# Mutating a nanobody against a KANL3/Tex30 hydrolase-like protein

The target is a KANL3/Tex30 alpha/beta hydrolase-like domain-containing protein from Halopseudomonas yangmingensis.

Target sequence: MQSPFMLALSERLESLSLRVHRFNFDYMEAIQRDGRRRPPDRMPRLLECFERQVAAIGTPPEQLFIAGKSMGGRVASLLATRLPVRGVLCYGYPFHPPGKPDNWRTAHLGELLCPMGVWQGTRDPFGTQEELSAIALPEQVEIRWIESGNHDLEPLRRSGLTQSGLLQTVAEDSLAFMRRHS

Starting nanobody, numbered sequentially along the chain: QVQLQESGGGLVQPGGSLRLSCAASGLDISDYDMGWFRQAPGKEREFVAMIRAGSGSTDYADSVKGRFTISRDNGKNTVYLQMDSLKPEDTAVYYCAAYMELLILGGSKSSFSSWGQGTQVTVSS

Backbone model:
């Protein structure tokens, strides 16, 4: 559900003077209430929830960046094809299911109404750097490759990198992305 | 060290006007969205107005639209809030903040901005 990655990243974003609003999807809230495992809600319900949270902020969508990790980032990118938000940030975009590299989830990205930033581990099994070298993405999608990172941006021990250091870089890059598209 | 210093508050009668200032040091306001917020006794801090870093476009809470105007002077590194047609319900401590607003999936709700001391506005007959 909520990963240590997202908690650590959010703290770093807040330290950079970002005003961060957090939420969970309805199925995540239900898991938290009763502790029972259940599948994610279907896409229409996820989109409705995300859009409801945008409205609840009270800031016009055009002034709001929206973000998520993995499926949350995918839902954000789908919403951004019909709701003109200021930009999308995705941490570990799930380009395809692991083990199913022909099942790409990129068709809607050409219809984005705003820029999208993607921070992707080079070893992310949902879409590695090597796999994406053969794929053309729309111009509004910017990928920042995180060396040695997996889906949680955890580096291999032999890399000499730390997740903490990578998350700091990701937070700073996120702010830079937001400033470029303001 | 980032500091935001609000000034210009005071006591004013209903229908009156005030101009608030927010002097910034330790950051360049031209790089951030700048906003005004307010907090009345016993209430949560609420959004009043913002001005965007790049475009300079503005937005206002419904309760102040048409009465308040946010502006900035990048040369003086200062943000302003012109408040006209003041009402008793505008009574609050007013704060400015520098931020970029982000809605993100994950975890309990939180909000972070660098807050100054604030400036008291009291509208009373």
């Amino acid at each position: 559900m909520q990963s240590p990655f997202m908690l650590a990243l959010s703290e770093r974003l807040e330290s950079l003077s970002l005003r961060v609003h957090r939420f969970n999807f309805d199925y995540m809230e239900a898991i938290q209430r009763d502790g029972r495992r259940r599948p994610p809600d279907r896409m229409p319900r996820l989109l409705e929830c995300f859009e409801r949270q945008v409205a609840a902020i009270g800031t016009p969508p055009e002034q709001l960046f929206i973000a998520g990790k993995s499926m949350g980032g995918r839902v954000a990118s789908l919403l951004a094809t019909r709701l003109p938000v200021r930009g999308v940030l995705c941490y570990g975009y799930p380009f395809h299911p692991p083990g199913k590299p022909d099942n790409w989830r990129t068709a809607h990205l050409g219809e984005l109404l705003c820029p999208m930033g993607v921070w992707q581990g080079t070893r992310d099994p949902f879409g590695t750097q090597e796999e994406l070298s053969a794929i053309a993405l729309p111009e509004q999608v910017e990928i920042r490759w995180i060396e040695s990172g997996n889906h949680d941006l955890e580096p291999l021990r032999r890399s000499g990198l730390t997740q903490s250091g990578l998350l700091q870089t990701v937070a700073e890059d996120s702010l830079a992305f937001m400033r470029r598209h303001s | 060290q980032v500091q935001l210093q609000e000034s210009g508050g005071g006591l004013v009668q209903p229908g009156g006007s005030l101009r608030l200032s927010c002097a910034a040091s330790g950051l360049d306001i031209s790089d951030y969205d700048m906003g005004w917020f307010r907090q009345a006794p016993g209430k949560e801090r609420e959004f009043v107005a913002m001005i965007r870093a790049g475009s300079g476009s503005t937005d206002y809470a419904d309760s102040v639209k048409g009465r308040f105007t946010i502006s900035r002077d990048n040369g003086k590194n200062t943000v302003y809030l012109q408040m006209d047609s003041l009402k008793p319900e505008d009574t609050a401590v007013y704060y400015c903040a520098a931020y970029m607003e982000l809605l993100i999936l994950g975890g309990s709700k939180s909000s972070f901005s660098s807050w100054g001391q604030g400036t008291q506005v009291t509208v009373s007959s």

Each effect reported here rests on a model's assessment of a predicted interface, so structures and outcomes alike were computed, not measured.

1. Mutating L to F at position 102, in the nanobody's CDR3, left the ranking about the same. The starting design had no reliable placement on the target. In the mutant's model, F102 lay against target F23, F50, G72 and V75 and formed a backbone hydrogen bond with F23. This largely nonpolar patch could suit an aromatic ring, but with no gain in rank the starting design remained the parent sequence.

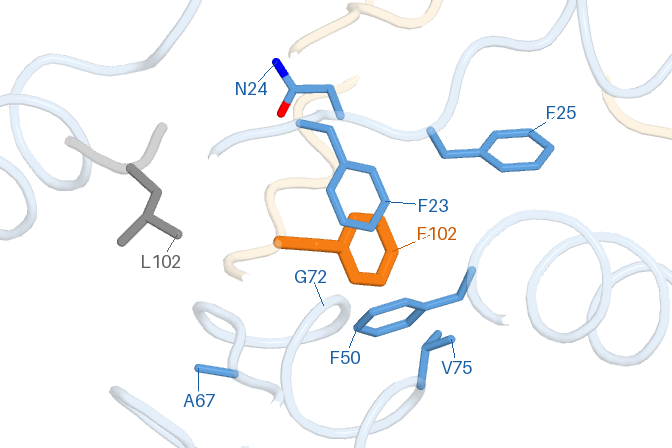
L to F at position 102 near target F23, F50 and V75, with the old binder laid onto the new pose, the old side chain gray, the new one orange and target residues blue. Dashes in these pictures mark polar contacts in a single prediction; the description keeps to bonds found in a majority of the models.

2. I to T at position 104, also in CDR3, was predicted to impair binding. Neither the mutant nor the parent sequence could be placed with confidence, so contacts offer no explanation. Threonine is smaller and more polar than isoleucine, and the loss of hydrophobic surface may have mattered.

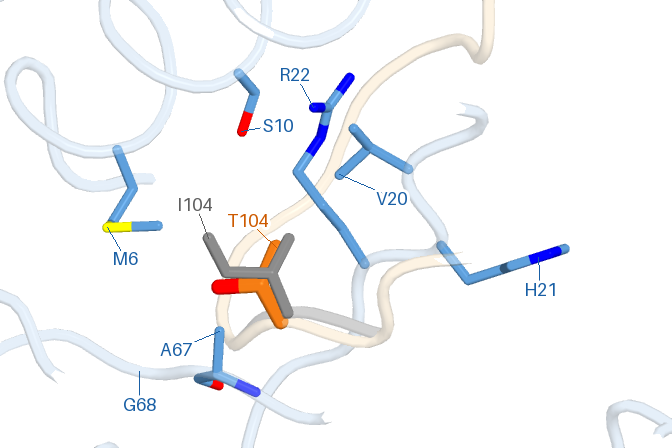
I to T at position 104, with target M6, V20, R22 and A67.

3. A mutant combining D to T at position 33 in CDR1 with L to F at position 105 and F to D at position 112 in CDR3 ranked worse. Its placement was again uncertain. It moved a negative charge and an aromatic ring to new positions at once, and the penalty cannot be assigned to any one mutation.

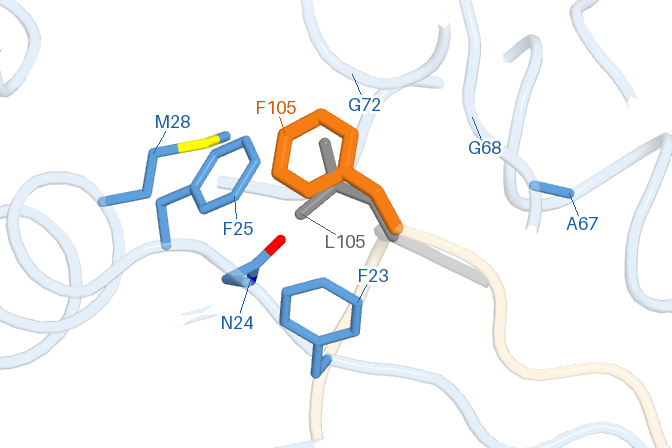
L to F at position 105, with target F23, F25, A67 and G68.

4. With D to N at position 31 in CDR1, G to W at position 54 in CDR2 and I to L at position 104, the ranking hardly moved. The mutant did settle on the target. Its L104 rested against target M6, S10, V20 and A67, with backbone hydrogen bonds to H21 and F23. Nanobody N31 contacted and hydrogen-bonded to target R179, while the bulky W54 only grazed target S182. These plausible contacts brought no advantage, and none of the mutations was kept.

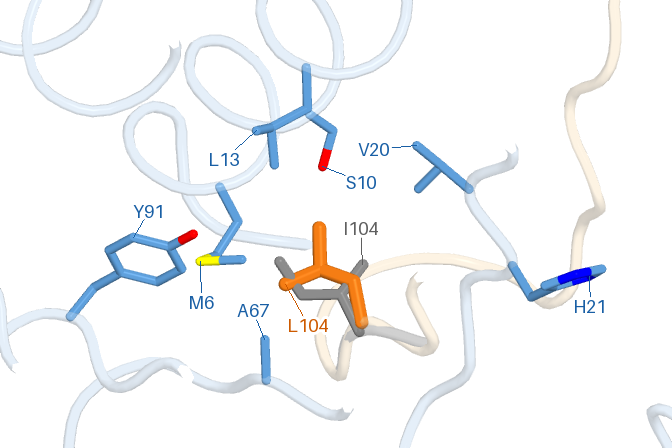
I to L at position 104, with target M6, S10, V20 and A67.

5. L to P at position 105 was predicted to improve binding. Where the parent sequence had lacked a dependable pose, the mutant nestled P105 against target F23, F25, F50 and G68. Proline's compact ring packs well on aromatic faces and restricts the backbone, so it may have both fitted this cluster and helped shape CDR3. This mutant became the parent sequence.

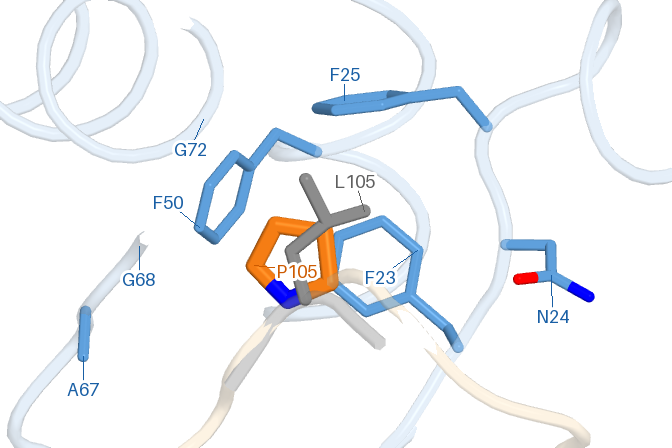
L to P at position 105, with target F23, F25, F50 and G68.

6. Changing G to S at position 107 in CDR3 gave a mutant that ranked worse. The backbone of G107 had hydrogen-bonded to F23 and N24 in a target loop, whereas the serine mutant had no trustworthy pose. A small polar side chain apparently offered nothing useful here, though the contacts do not show why it was harmful.

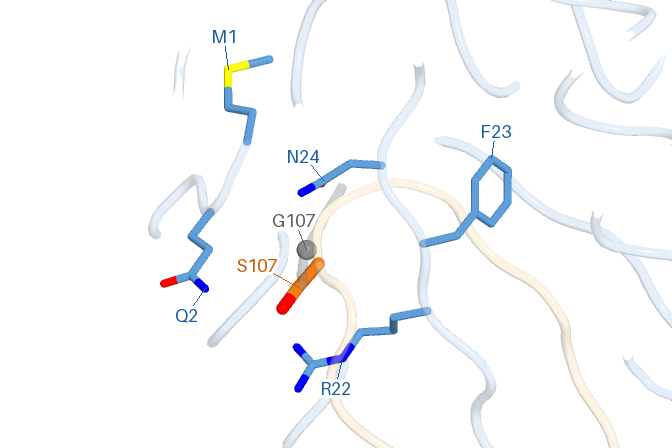
G to S at position 107, with target R22, F23 and N24.

7. Predicted binding was impaired by Y to R at position 32, in CDR1. The tyrosine had leaned on target S17 and L175 and hydrogen-bonded to the backbone of target L16. With arginine, the model no longer placed the nanobody confidently. Losing the phenol ring could account for this, as could bringing a positive charge close to target R179.

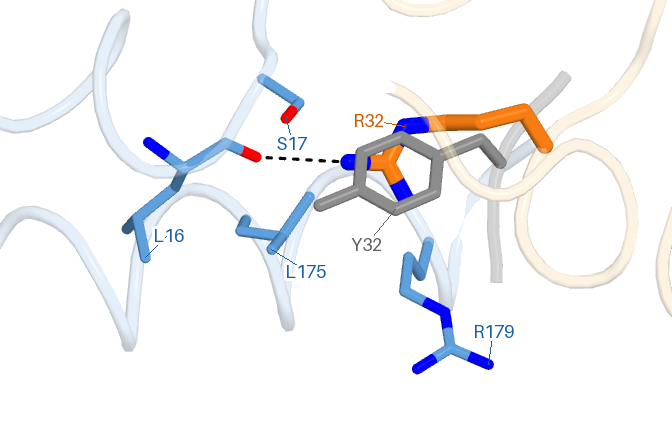
Y to R at position 32, with target L16, S17, L175 and R179.

8. The mutant with L to Y at position 103, in CDR3, ranked far worse. L103 had been enclosed by target H21, F23, F50, Q53, V54, I57, L64 and I66, while its backbone paired with the target strand at F65 and A67. No convincing pose survived the mutation. The likely reason is that this mostly hydrophobic pocket fits leucine closely and cannot accommodate a longer, rigid ring tipped with a hydroxyl.

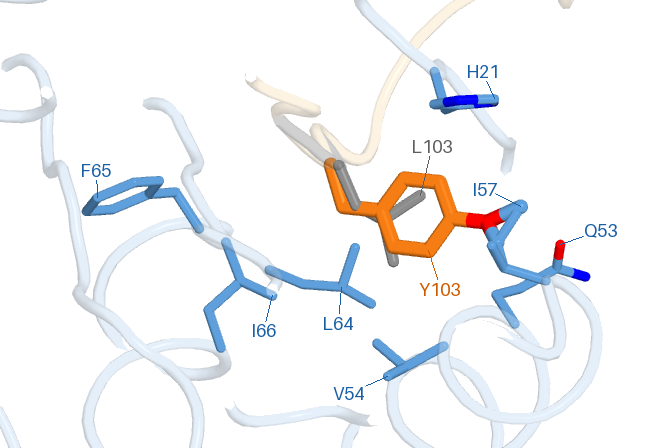
L to Y at position 103, with target H21, V54, I57, L64 and I66.

9. Together, Y to F at position 32, G to R at position 106 and F to L at position 112 were predicted to impair binding greatly. The pose became uncertain. In the parent sequence, Y32 had hydrogen-bonded to the target L16 backbone, G106 had paired with the target F23 backbone, and F112 had rested on target E14 and R19. Removing the hydroxyl, crowding a tight CDR3 turn with arginine or losing the ring at 112 could each have contributed.

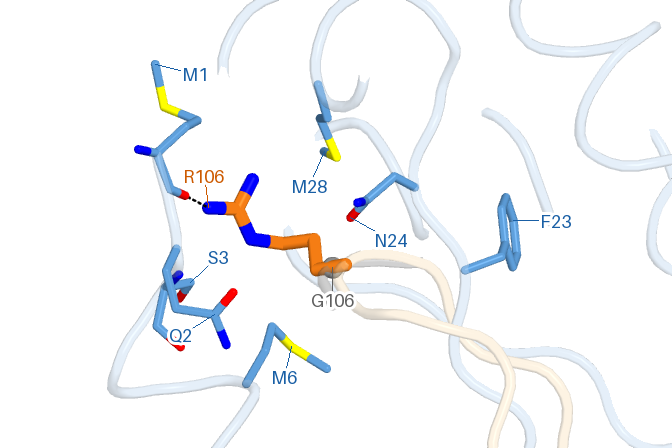
G to R at position 106, with target M6, F23, N24 and M28.

10. S to R at position 108, in CDR3, made no clear difference to the ranking. The serine's hydrogen bond to target Q32 gave way to glancing contacts between the arginine and target Q2, R22, N24 and Q32. Tolerance of so different a side chain suggests an exposed position that contributes little. The parent sequence stayed as it was.

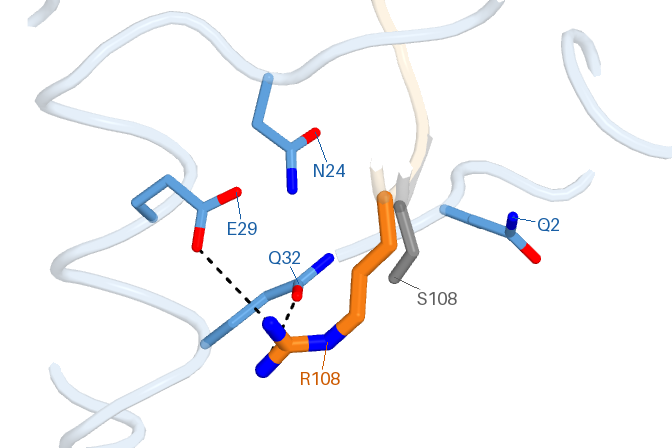
S to R at position 108, with target Q2, N24 and Q32.

11. After Y to W at position 99, near the start of CDR3, the nanobody ranked better. Y99 had touched target T59 and Q63, hydrogen-bonding to the latter, but W99 lay on target L18 and R19. The broader indole may cover the nonpolar parts of these strand residues more effectively. Other contacts shifted too: nanobody D31 gave up its salt bridge with target R179 for contact with S182, nanobody Y32 switched its hydrogen bond from target L16 to R179, and the backbone of nanobody A53 bonded to target Q63. W99 was carried forward.

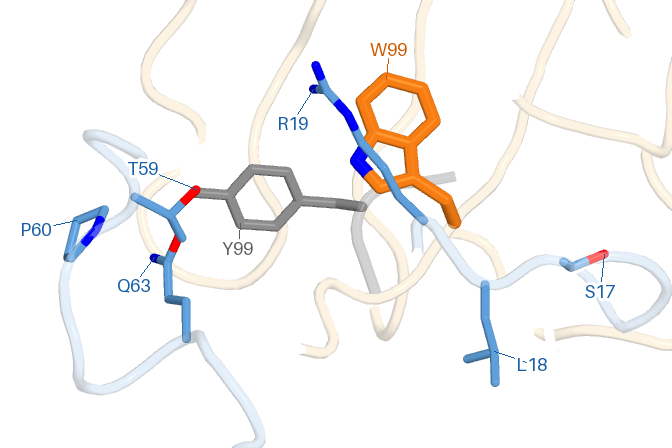
Y to W at position 99, with target L18, R19, T59 and Q63.

12. Combining D to R at position 33, A to I at position 53 in CDR2 and S to A at position 108 ranked far worse. Nanobody D33 had only brushed target Q63, to which the A53 backbone was hydrogen-bonded, and S108 had made faint contact with target Q2 and R22. The mutant could not be placed reliably. Position 108 had already tolerated arginine, so suspicion falls more on the added bulk at 53 or the charge reversal at 33, though neither was tested alone.

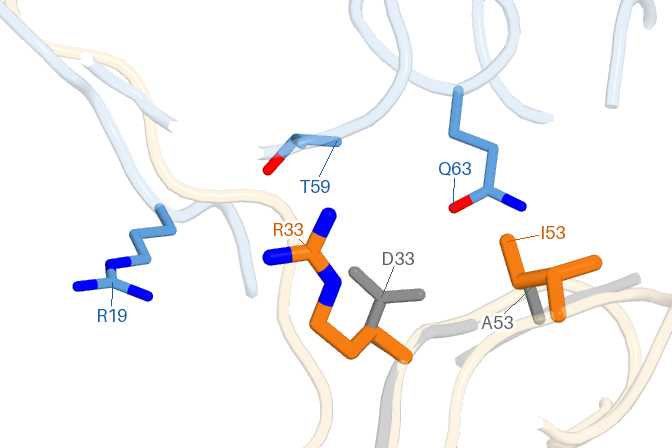
D to R at position 33 and A to I at position 53 near target R19, T59 and Q63, with the mutant laid onto the earlier design's pose.

13. D to N at position 33, M to L at position 100 and G to P at position 107 were jointly predicted to improve binding greatly. Nanobody N33 made no lasting contact, where aspartate had skimmed target Q63. In CDR3, L100 kept methionine's backbone bonds to target S17 and R19 and its packing on M178 and R179. P107 traded glycine's bonds to target F23 and N24 for nonpolar contact with target L7. Nanobody D31 regained its salt bridge with target R179, Y32 contacted target S17 and R52 reached target Q63, while the hydrogen bonds from Y32 and A53 disappeared. A stiffer, more hydrophobic CDR3 is one possible explanation, but the credit cannot be divided. All three mutations entered the parent sequence.

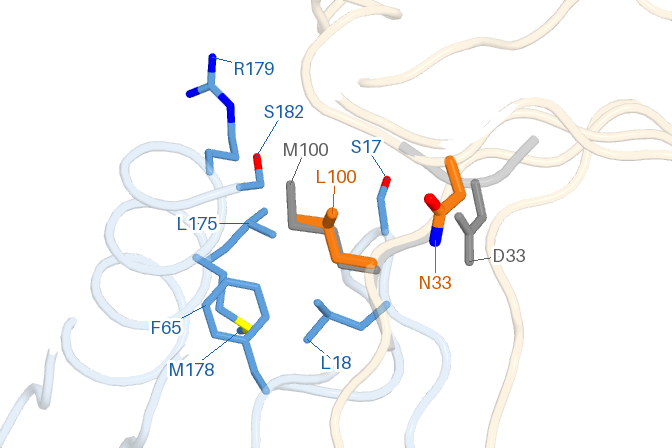
M to L at position 100 and D to N at position 33, with target S17, M178 and R179.

14. A far worse ranking followed Y to P at position 32, P to D at position 107 and S to F at position 110. Before, Y32 had packed against target S17 and R179, P107 against target L7, and S110 had hydrogen-bonded to the target R22 backbone. Afterwards there was no dependable pose. Any of the changes could be responsible, since they removed an aromatic ring, replaced a nonpolar contact with a charge and exchanged a small hydrogen-bonding side chain for a bulky one.

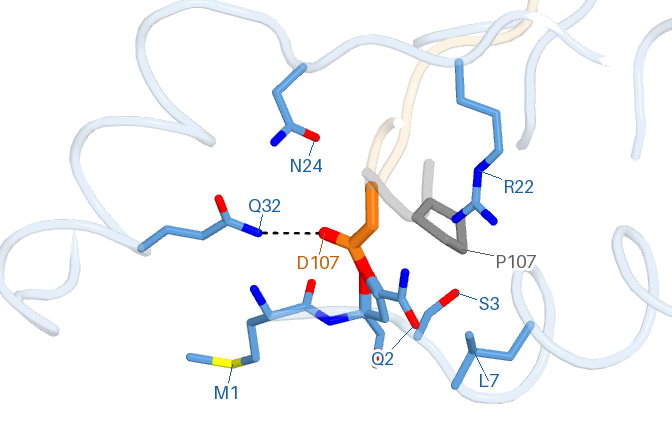
P to D at position 107, with target Q2, L7, R22 and N24.

15. The mutant carrying L to H at position 27 and D to L at position 31 in CDR1, plus K to A at position 109 in CDR3, ranked far worse. D31 had formed a salt bridge with target R179 and a backbone hydrogen bond to S182, but L31 scarcely reached either. The slight contact at position 27 moved from target S17 to R179. Nanobody A109 gained a backbone bond with target R22, while I104 and S110 lost their contacts with it. New hydrogen bonds from nanobody G106 to target N24 and from S108 to target E29 did not compensate. The missing salt bridge may have contributed, although the mutant with W99 had ranked better without it.

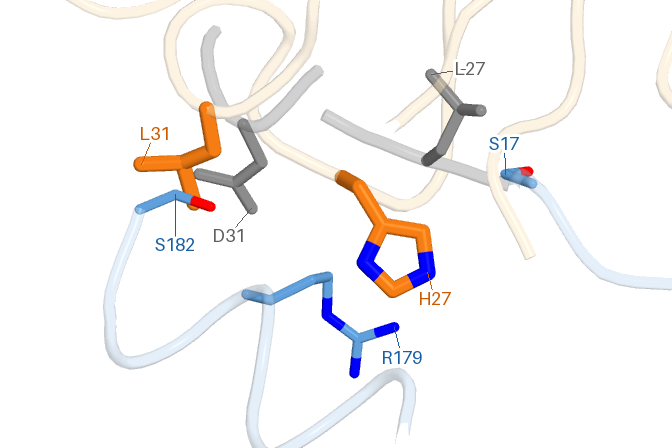
D to L at position 31 and L to H at position 27, with target S17, R179 and S182.

16. S to G at position 114, at the end of CDR3, left predicted binding essentially unchanged. Glycine retained only a trace of the serine's contact with target S17, while neighbouring nanobody S113 gained a backbone hydrogen bond with target L18. The two changes may have offset each other, and the mutation was not kept.

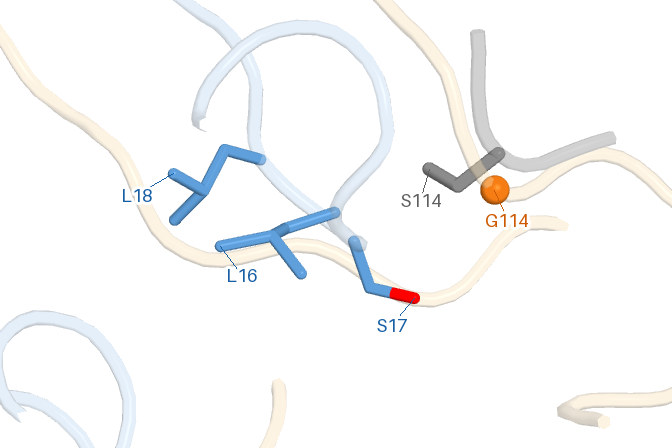
S to G at position 114, with target L16, S17 and L18.

17. I to V at position 29 in CDR1, L to F at position 102 and P to L at position 107 were predicted to impair binding severely. Position 29 had no steady contact in either form. F102 kept leucine's backbone bonds to target R19 and H21 and its contact with M178, but left F65 for L13, V20, A67 and L89. Nanobody L107 spread beyond target L7 to Q2, M6, S10 and R22 and bonded to the F23 backbone. Meanwhile, nanobody L100 lost contact with target R179, I104 shifted from target R22 to G68, and P105 lost its hydrogen bond to R22. More contacts did not mean a better fit. Larger side chains or the loss of proline may have displaced the loop, though phenylalanine at 102 had been neutral in the starting design.

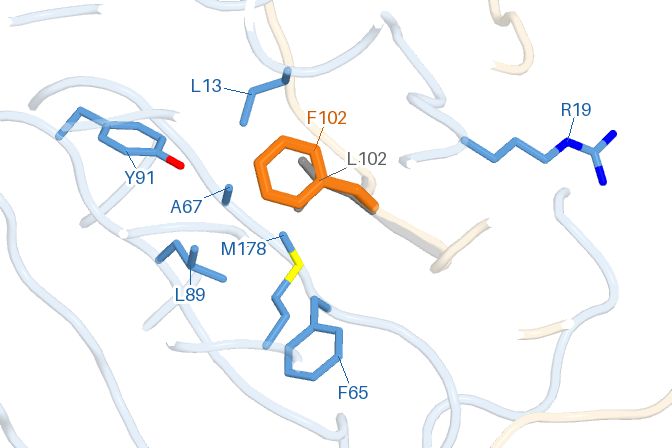
L to F at position 102, with target L13, F65, A67, L89 and M178.

The best design was mutant 13, which ranked far better than the start and had a confidently predicted interface. It carried N33, W99, L100, P105 and P107.

Final sequence: QVQLQESGGGLVQPGGSLRLSCAASGLDISDYNMGWFRQAPGKEREFVAMIRAGSGSTDYADSVKGRFTISRDNGKNTVYLQMDSLKPEDTAVYYCAAWLELLIPGPSKSSFSSWGQGTQVTVSS

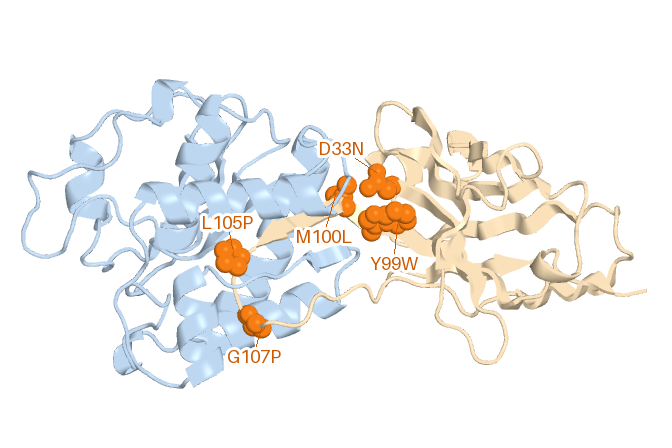
The whole final complex, with the target pale blue, the binder pale orange and the side chains that differ from the start as orange spheres.

The predictions favor a binder whose CDR3 lies extended along the target's strands. Nanobody positions 100 to 106 supply backbone hydrogen bonds to target S17, R19, H21 and F23 on one side and to F65 and A67 on the other. Along this stretch, the clearest preferences are for leucine at 103 in the hydrophobic pocket, proline at 105 against target F23, F25 and F50, and tryptophan at 99 over target L18 and R19. Isoleucine at 104 contacts target M6, A67 and Y91, and leucines at 100 and 102 lie against target M178. L100 and P107 are supported only as a group with N33.

Around this core, the modelled interface pairs acidic side chains with target arginines, E101 with R19 and D31 with R179, and sets Y32 against target S17 and R179. Positions 108 and 114 appear more forgiving. The predictions disfavor tyrosine at 103, arginine at 32 and serine at 107, as well as threonine at 104 in the starting design. Combinations that added bulk at 102, 106 or 110 also ranked far worse, so the favored binder has closely fitting nonpolar side chains that leave its backbone free to pair with the target.